Q: The target is an ATPase from unclassified Bacteroidota, possibly just one domain of it: MRKVAIPTVRGLLSSHFGGCEVFTIFNIEDNKVIGVEVLPTPEHLTGSYPNFLAAQKITDIIVGGVGRRAIEIFNQEGINVYTGAQVKLPKDIAEDFLADRLSLTGNSCDHEGNGGGPESHGEHQHHQH

The starting binder is: METEREKLERWLIRALMRRVAKELDNNGEAALIIYLLIIEALDKMSDEEIAEFARRQREYAKRKAQQ

Structure prediction before any mutation:
């Protein structure tokens, strides 16, 4: 079973992990959404959001941009991190994710790198920048 | 950049969704409906209505903490 978290603000994917107001969590079994949860964010302290999500036993998180410390915590907890998702409805993101067609362009919060590694960062070295 | 109204809306949404989580025993389908309806409702309120609603929600939270 997979639990996919999507940080959400105003009903849409939050472009920055720390800027969300709730987490939309899809419970997935046999590649189908079998349930949804909408959980308010905890108090925003260093590491509180990723530790909260680890306590919810999420398996995957899909973000736009995300800070390095959050990635470290997710990796330590064995949570798969997908970066560079487009701002849209969490339901549409989940559907694209399950269909293997979600576009992921890499971590927009990686100020030093022009893209990261294959698991924690998407490849984002597009010439149009 | 987040306006004062947007800051109040974020605070309100978090506060209301905490109440929803408690009241609905984590019924995710209902929580999703309510979350989306809260957004629609806040969008129709004036700045003054938002500020007053936030004030009342803070007062409610204080009374609950004292009980």
């Amino acid at each position: 079973m997979r639990k996919v978290a999507i940080p959400t603000v105003r009903g849409l994917l939050s472009s920055h992990f720390g800027g969300c107001e709730v987490f939309t969590i899809f419970n997935i079994e046999d590649n189908k959404v079998i349930g949804v949860e909408v959980l308010p964010t905890p108090e925003h302290l260093t590491g509180s959001y990723p530790n909260f999500l680890a306590a919810q036993k999420i398996t995957d998180i899909i973000v736009g941009g995300v800070g390095r410390r959050a990635i470290e915590i997710f990796n330590q907890e064995g949570i798969n991190v997908y970066t560079g998702a487009q701002v849209k409805l969490p339901k549409d993101i989940a559907e694209d994710f399950l269909a293997d067609r979600l576009s992921l362009t890499g971590n927009s919060c990686d100020h030093e790198g022009n893209g990261g590694g294959p698991e924690s960062h998407g490849e984002h070295q597009h010439h149009q920048h | 950049m987040e306006t004062e109204r947007e800051k109040l809306e974020r605070w309100l949404i978090r506060a209301l969704m905490r109440r929803v989580a408690k009241e609905l025993d984590n019924n995710g389908e209902a929580a999703l409906i309510i979350y989306l309806l809260i957004i629609e409702a806040l969008d129709k309120m004036s700045d003054e209505e938002i500020a007053e609603f936030a004030r009342r929600q803070r007062e409610y939270a204080k009374r609950k903490a004292q009980q």

All structures and binding outcomes here are computer predictions, not measurements.

What happens with I13E/R14L? Both sit in the binder's first helix and rest against target E21, and R14 also hydrogen-bonds to target T41.

A: Predicted affinity falls sharply, and the mutant has no reliable placement on the target. The new glutamate may repel target E21, and leucine cannot make arginine's hydrogen bond, but either replacement could be responsible.

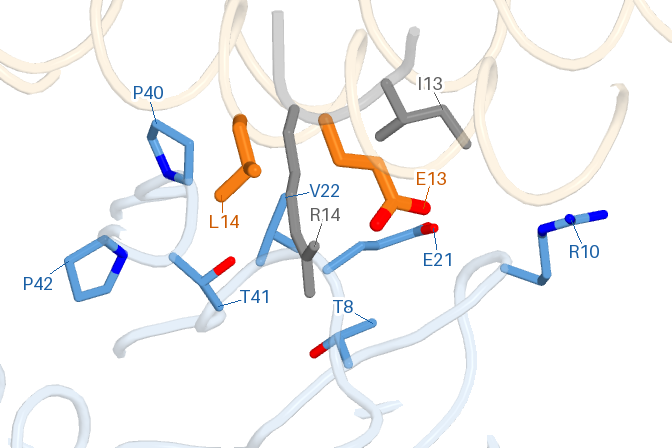
I13E/R14L overlaid on the parent's pose near target E21 and T41, with old side chains gray, new ones orange and target residues blue. The close-ups each come from a single predicted structure, whose polar contacts are dashed; the discussion ignores those that don't recur across predictions.

Q: And R10Q/Y35L? Binder R10 hydrogen-bonds to the backbone of target G19. Y35, in the second helix, nestles among target T8, G11, E21, V22 and V38, hydrogen-bonding to E21 and the backbone of R10 and G11.

A: The pair is expected to hurt. Q10 lies against target E21, while L35 only grazes target V22. Leucine lacks tyrosine's reach and hydroxyl, which probably contributes.

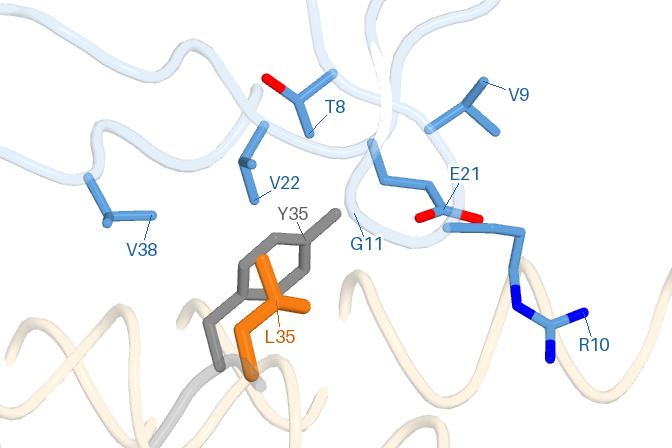
Y35L beside target T8, R10, G11, E21, V22 and V38.

Q: What about W11F, at a first-helix position with no lasting target contact?

A: Predicted binding is essentially unchanged. Phenylalanine also stays clear of the target, so ring size here seems to matter little.

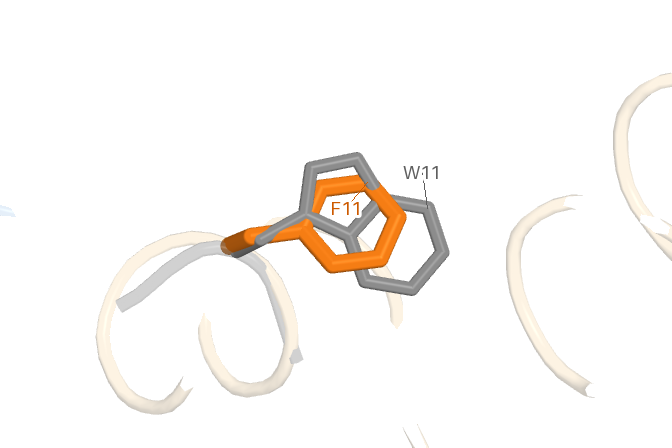
W11F, with no target residue near enough to draw.

Q: How does R10M/Y35H fare, replacing the arginine bonded to target G19 and the tyrosine bonded to target R10, G11 and E21?

A: It comes out level in the prediction, so the parent stays. M10 leans on target E21, and H35 keeps only a hydrogen bond to that glutamate. Binder R14 and R18 find new hydrogen bonds to target G18 and T41, respectively, which may offset the losses.

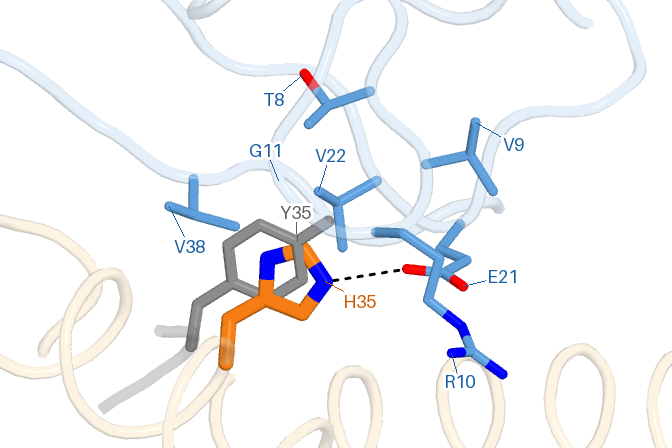
Y35H near target T8, R10, G11, E21 and V22.

Q: What does I13T do on its own? The isoleucine sits against target E21.

A: It is predicted to improve binding, and this mutant becomes the parent. T13 still meets E21, and a smaller, more polar side chain plausibly suits that charged neighbor. Binder R18 gains a hydrogen bond to target P42's backbone and A21 settles against target P40, though binder R10 and R14 lose their bonds to target G19 and T41.

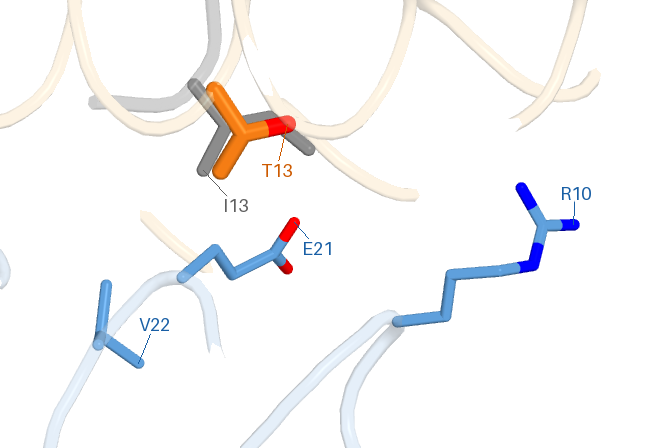
I13T next to target R10, E21 and V22.

Q: And E29Y/A31V in the second helix? E29 just brushes target V36, and A31 target V38.

A: The mutant is predicted to bind more weakly than the parent. V31 makes firmer contact with V38, while Y29 remains at the fringe of V36. These contacts do not explain the decline.

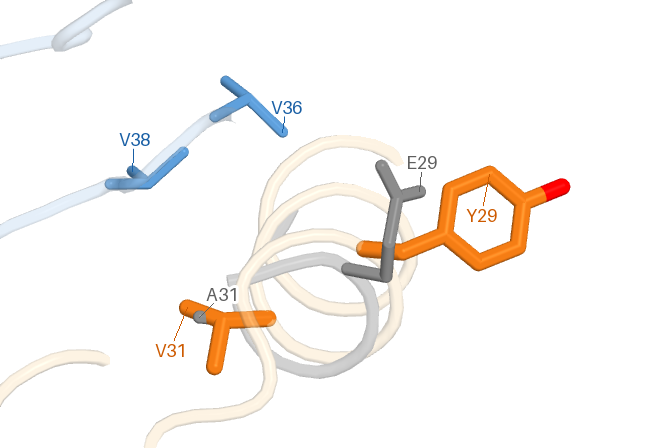
E29Y/A31V alongside target V36 and V38.

Q: What about M17A/E29D? M17 reaches from the first helix to target V22 and V38, and E29 skims target V36.

A: This is expected to hurt badly. A17 only grazes target V22 and P40, while D29 skims V36 as before. Uncovering the hydrophobic strand surface beneath the methionine is the likelier cause, although neither replacement appears alone.

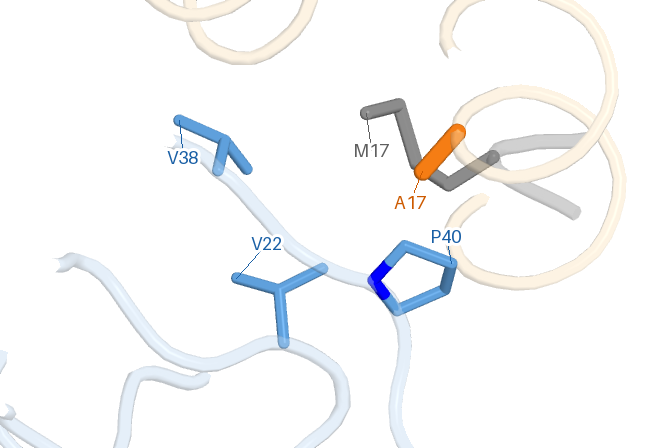
M17A facing target V22, V38 and P40.

Q: How about R10G/R14P? Both binder arginines now make only light contacts, R10 around target V9 and G19 to E21, and R14 around target E21, T41 and Y49.

A: The mutant comes out far behind in the prediction. G10 has no persistent contact, P14 lies against target E21, and binder R18 and A21 lose their contacts with target P42 and P40. Glycine and proline both tend to destabilize helices, so the first helix may suffer.

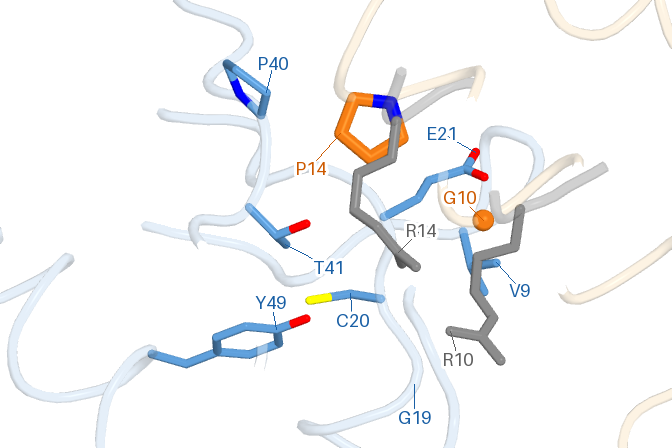
R10G/R14P near target V9, G19, E21, T41 and Y49.

Q: What follows from A31K/I39V? In the second helix, A31 grazes target V38 and I39 rests against target R10.

A: Predicted affinity rises, and both replacements join the parent. K31 lies along target E37 and forms a salt bridge with it. V39 keeps the contact with target R10 and adds a hydrogen bond from its own backbone. Charge pairing is an appealing explanation, but the credit cannot be divided.

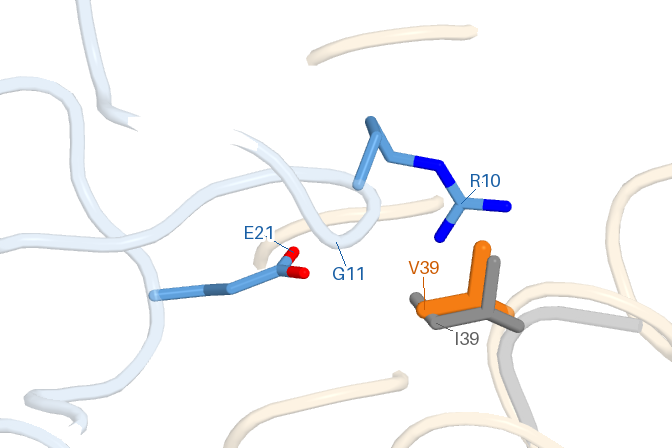
I39V beside target R10, G11 and E21.

Q: And D25R, in the loop between the binder's helices, where the aspartate has no stable target contact?

A: The prediction hardly moves, and the parent is kept. R25 only brushes target E37, probably too loosely for the opposite charges to count.

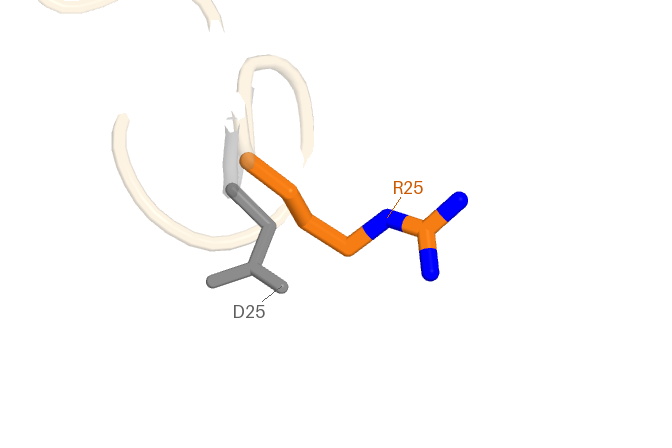
D25R, with no target residue within drawing range.

Q: What about D43N? This second-helix aspartate forms a salt bridge with target R10.

A: Predicted affinity holds about steady, so the parent stands. N43 makes no lasting contact with the target, suggesting that this bridge contributes little.

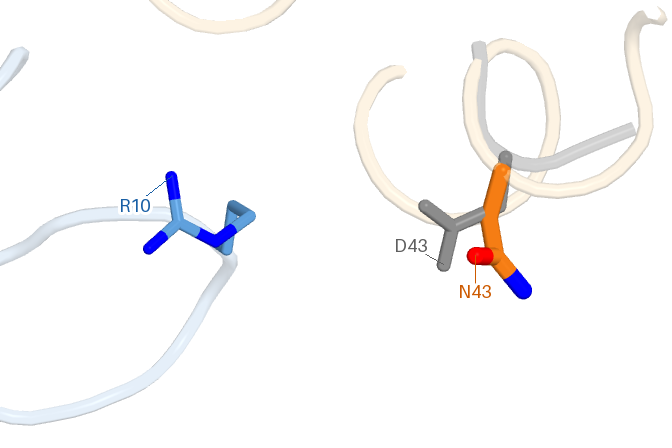
D43N and target R10.

Q: What happens with A21L, where the first-helix alanine lightly touches target P40?

A: It is predicted to impair binding. L21 presses more fully against P40, so the contacts offer no clear reason. Perhaps the extra bulk hinders the helix from seating well.

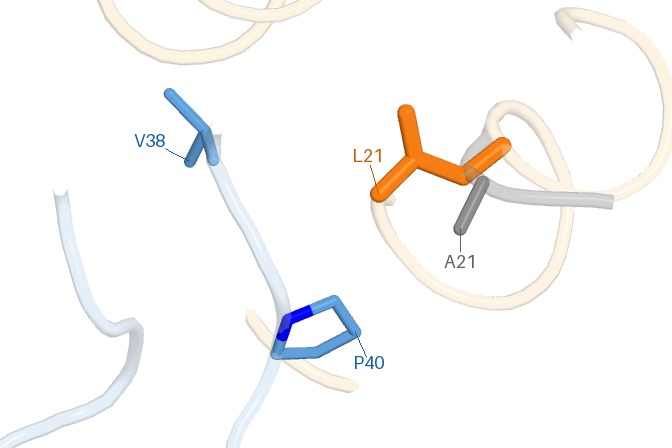
A21L near target V38 and P40.

Q: And R14F/L32K? R14 lies against target E21, while L32, in the second helix, covers target V36 and V38.

A: Predicted affinity drops steeply, with no dependable bound arrangement. Lysine puts a charge where leucine covered hydrophobic valines, and phenylalanine offers no polar group to target E21. Either could contribute.

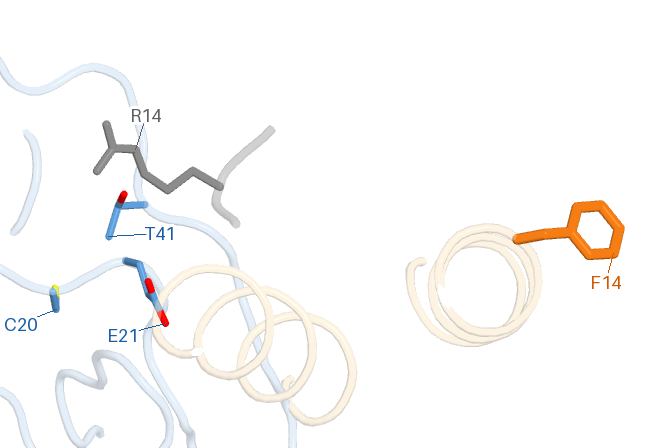
R14F overlaid on the parent's pose, near target C20, E21 and T41.

Q: How does Y35H/V39T do? Y35 holds its hydrogen bonds to target R10, G11 and E21, and V39 contacts target R10 through side chain and backbone.

A: It is predicted to bind much more weakly. H35 still touches target T8, E21 and V22 and bonds to E21, but loses the bonds to the loop backbone. T39 meets target R10 without the backbone bond, and binder K31 loses its salt bridge. Histidine was tolerated alongside R10M, so the damage may depend on T39 or on the changed parent.

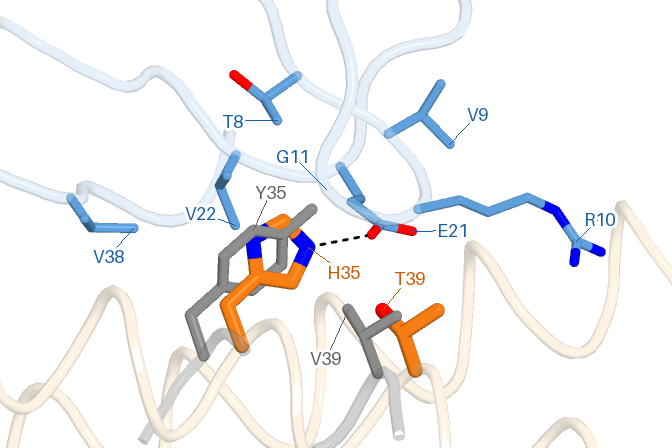
Y35H/V39T among target T8, R10, G11, E21 and V22.

Q: What about R14W/A30L? R14 rests against target E21, and A30, in the second helix, has no regular target contact.

A: The mutant comes out ahead in the prediction and becomes the parent. W14 lies against E21 and hydrogen-bonds to target T41, including its backbone, while L30 stays off the target. Binder E6 now meets target R10, and binder R10 shifts to target V9. Tryptophan's broad ring and NH donor may suit this partly polar site, though L30 could help indirectly.

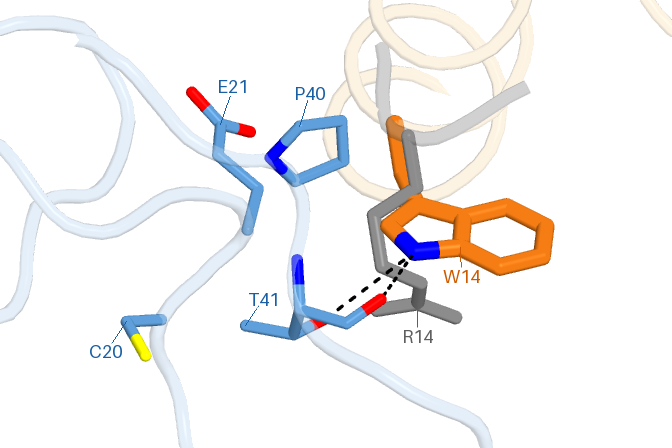
R14W beside target C20, E21, P40 and T41.

Q: And R10A/L32W? Binder R10 touches target V9, and L32 sits over target V36 and V38.

A: These replacements are expected to hurt considerably. A10 only skims target E21. W32 keeps target V38 but leaves V36, reaching target T24 and P90 instead. The ring may be too large for leucine's place, although trimming the arginine could also matter.

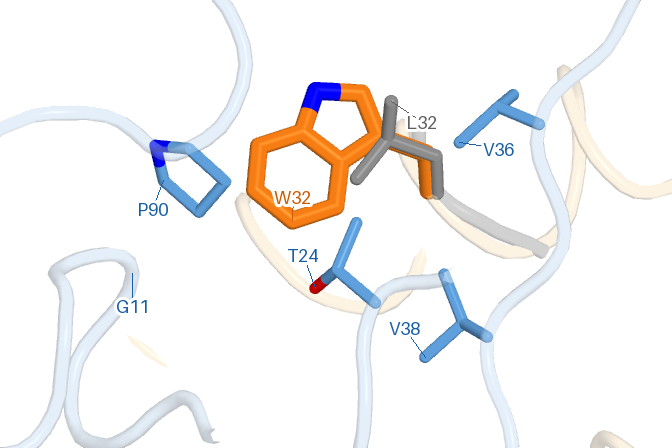
L32W among target T24, V36, V38 and P90.

Q: What does T13Y/G28A do? T13 sits against target E21, and G28, early in the second helix, brushes target V36, E37 and V38.

A: It is predicted to impair binding severely, and the model cannot place the binder with any certainty. Both replacements add bulk close to the target, so crowding is plausible at either site.

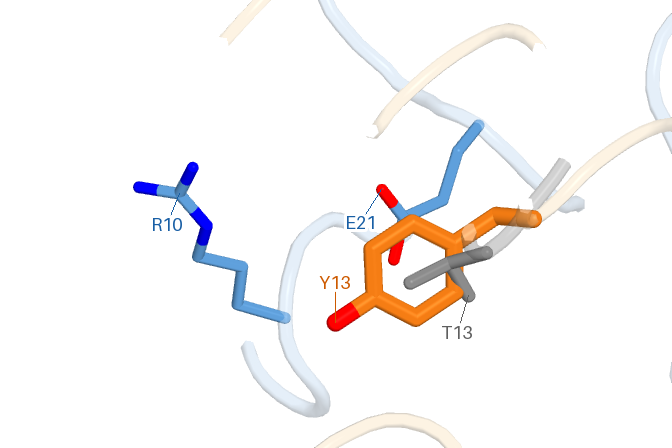
T13Y overlaid on the parent's pose, near target R10 and E21.

Q: What about W14R/V39I, which restores two starting residues? W14 contacts target E21 and bonds to target T41, and V39 rests against target R10.

A: Predicted affinity falls. R14 touches T41 without tryptophan's hydrogen bonds, and I39 still meets target R10. Binder R18 gains backbone bonds to target T41 and P42, and binder E9 a salt bridge to target R10, apparently without making up the difference. Since K31 and L30 remain, the result supports W14, V39 or both.

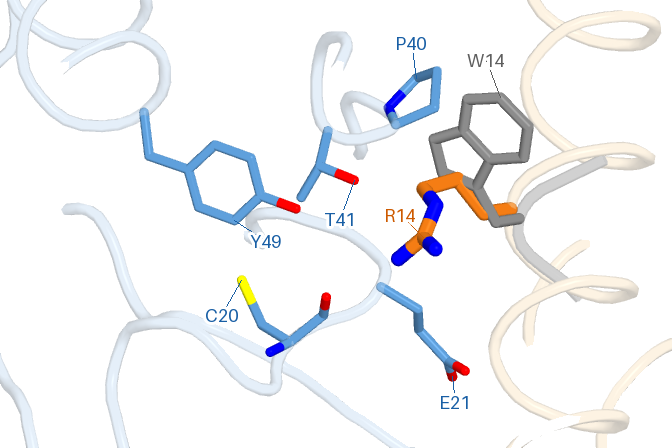
W14R near target C20, E21, P40, T41 and Y49.

Q: Which design is best overall?

A: The one carrying I13T/R14W/A30L/A31K/I39V. It is predicted to bind far more tightly than the starting binder, with a confidently modelled interface.

Its sequence is: METEREKLERWLTWALMRRVAKELDNNGELKLIIYLLIVEALDKMSDEEIAEFARRQREYAKRKAQQ

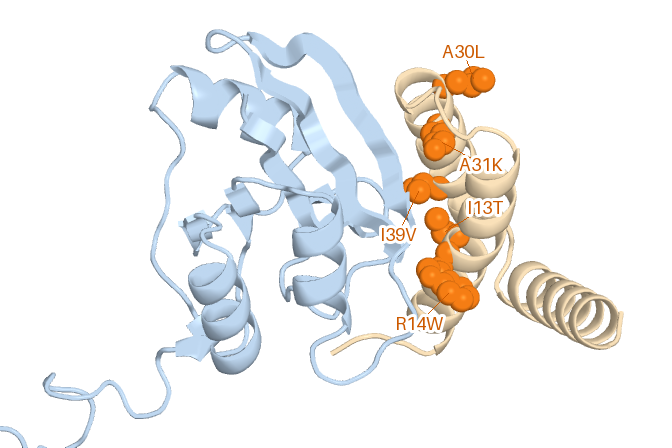
The final complex, with the target pale blue, the binder pale orange and side chains that differ from the start as orange spheres.

Q: What does this target want from a binder?

A: The predictions favor two helices covering its hydrophobic strand surface, with polar partners around the edge. Binder M17 and L32 supply medium-sized hydrophobic side chains for target V22, V36 and V38. Binder Y35 reaches between the strands and the loop, hydrogen-bonding to target E21 and the backbone of target R10 and G11. Histidine there is tolerated in only one setting.

Near target E21, the favored binder residues are a small, polar threonine at 13 and a tryptophan at 14 that can bond to target T41. Lysine at 31 pairs with target E37, and valine at 39 fits against target R10. Only threonine's predicted benefit is isolated by a single replacement. Binder positions 11, 25 and 43 look tolerant.

The predictions argue against enlarging binder A21. Less certainly, since these come from paired replacements, they disfavor acid or bulk at binder position 13, glycine at 10 with proline at 14, shrinking M17, enlarging G28, and a charge or large ring at 32. An added contact does not by itself mean higher predicted affinity.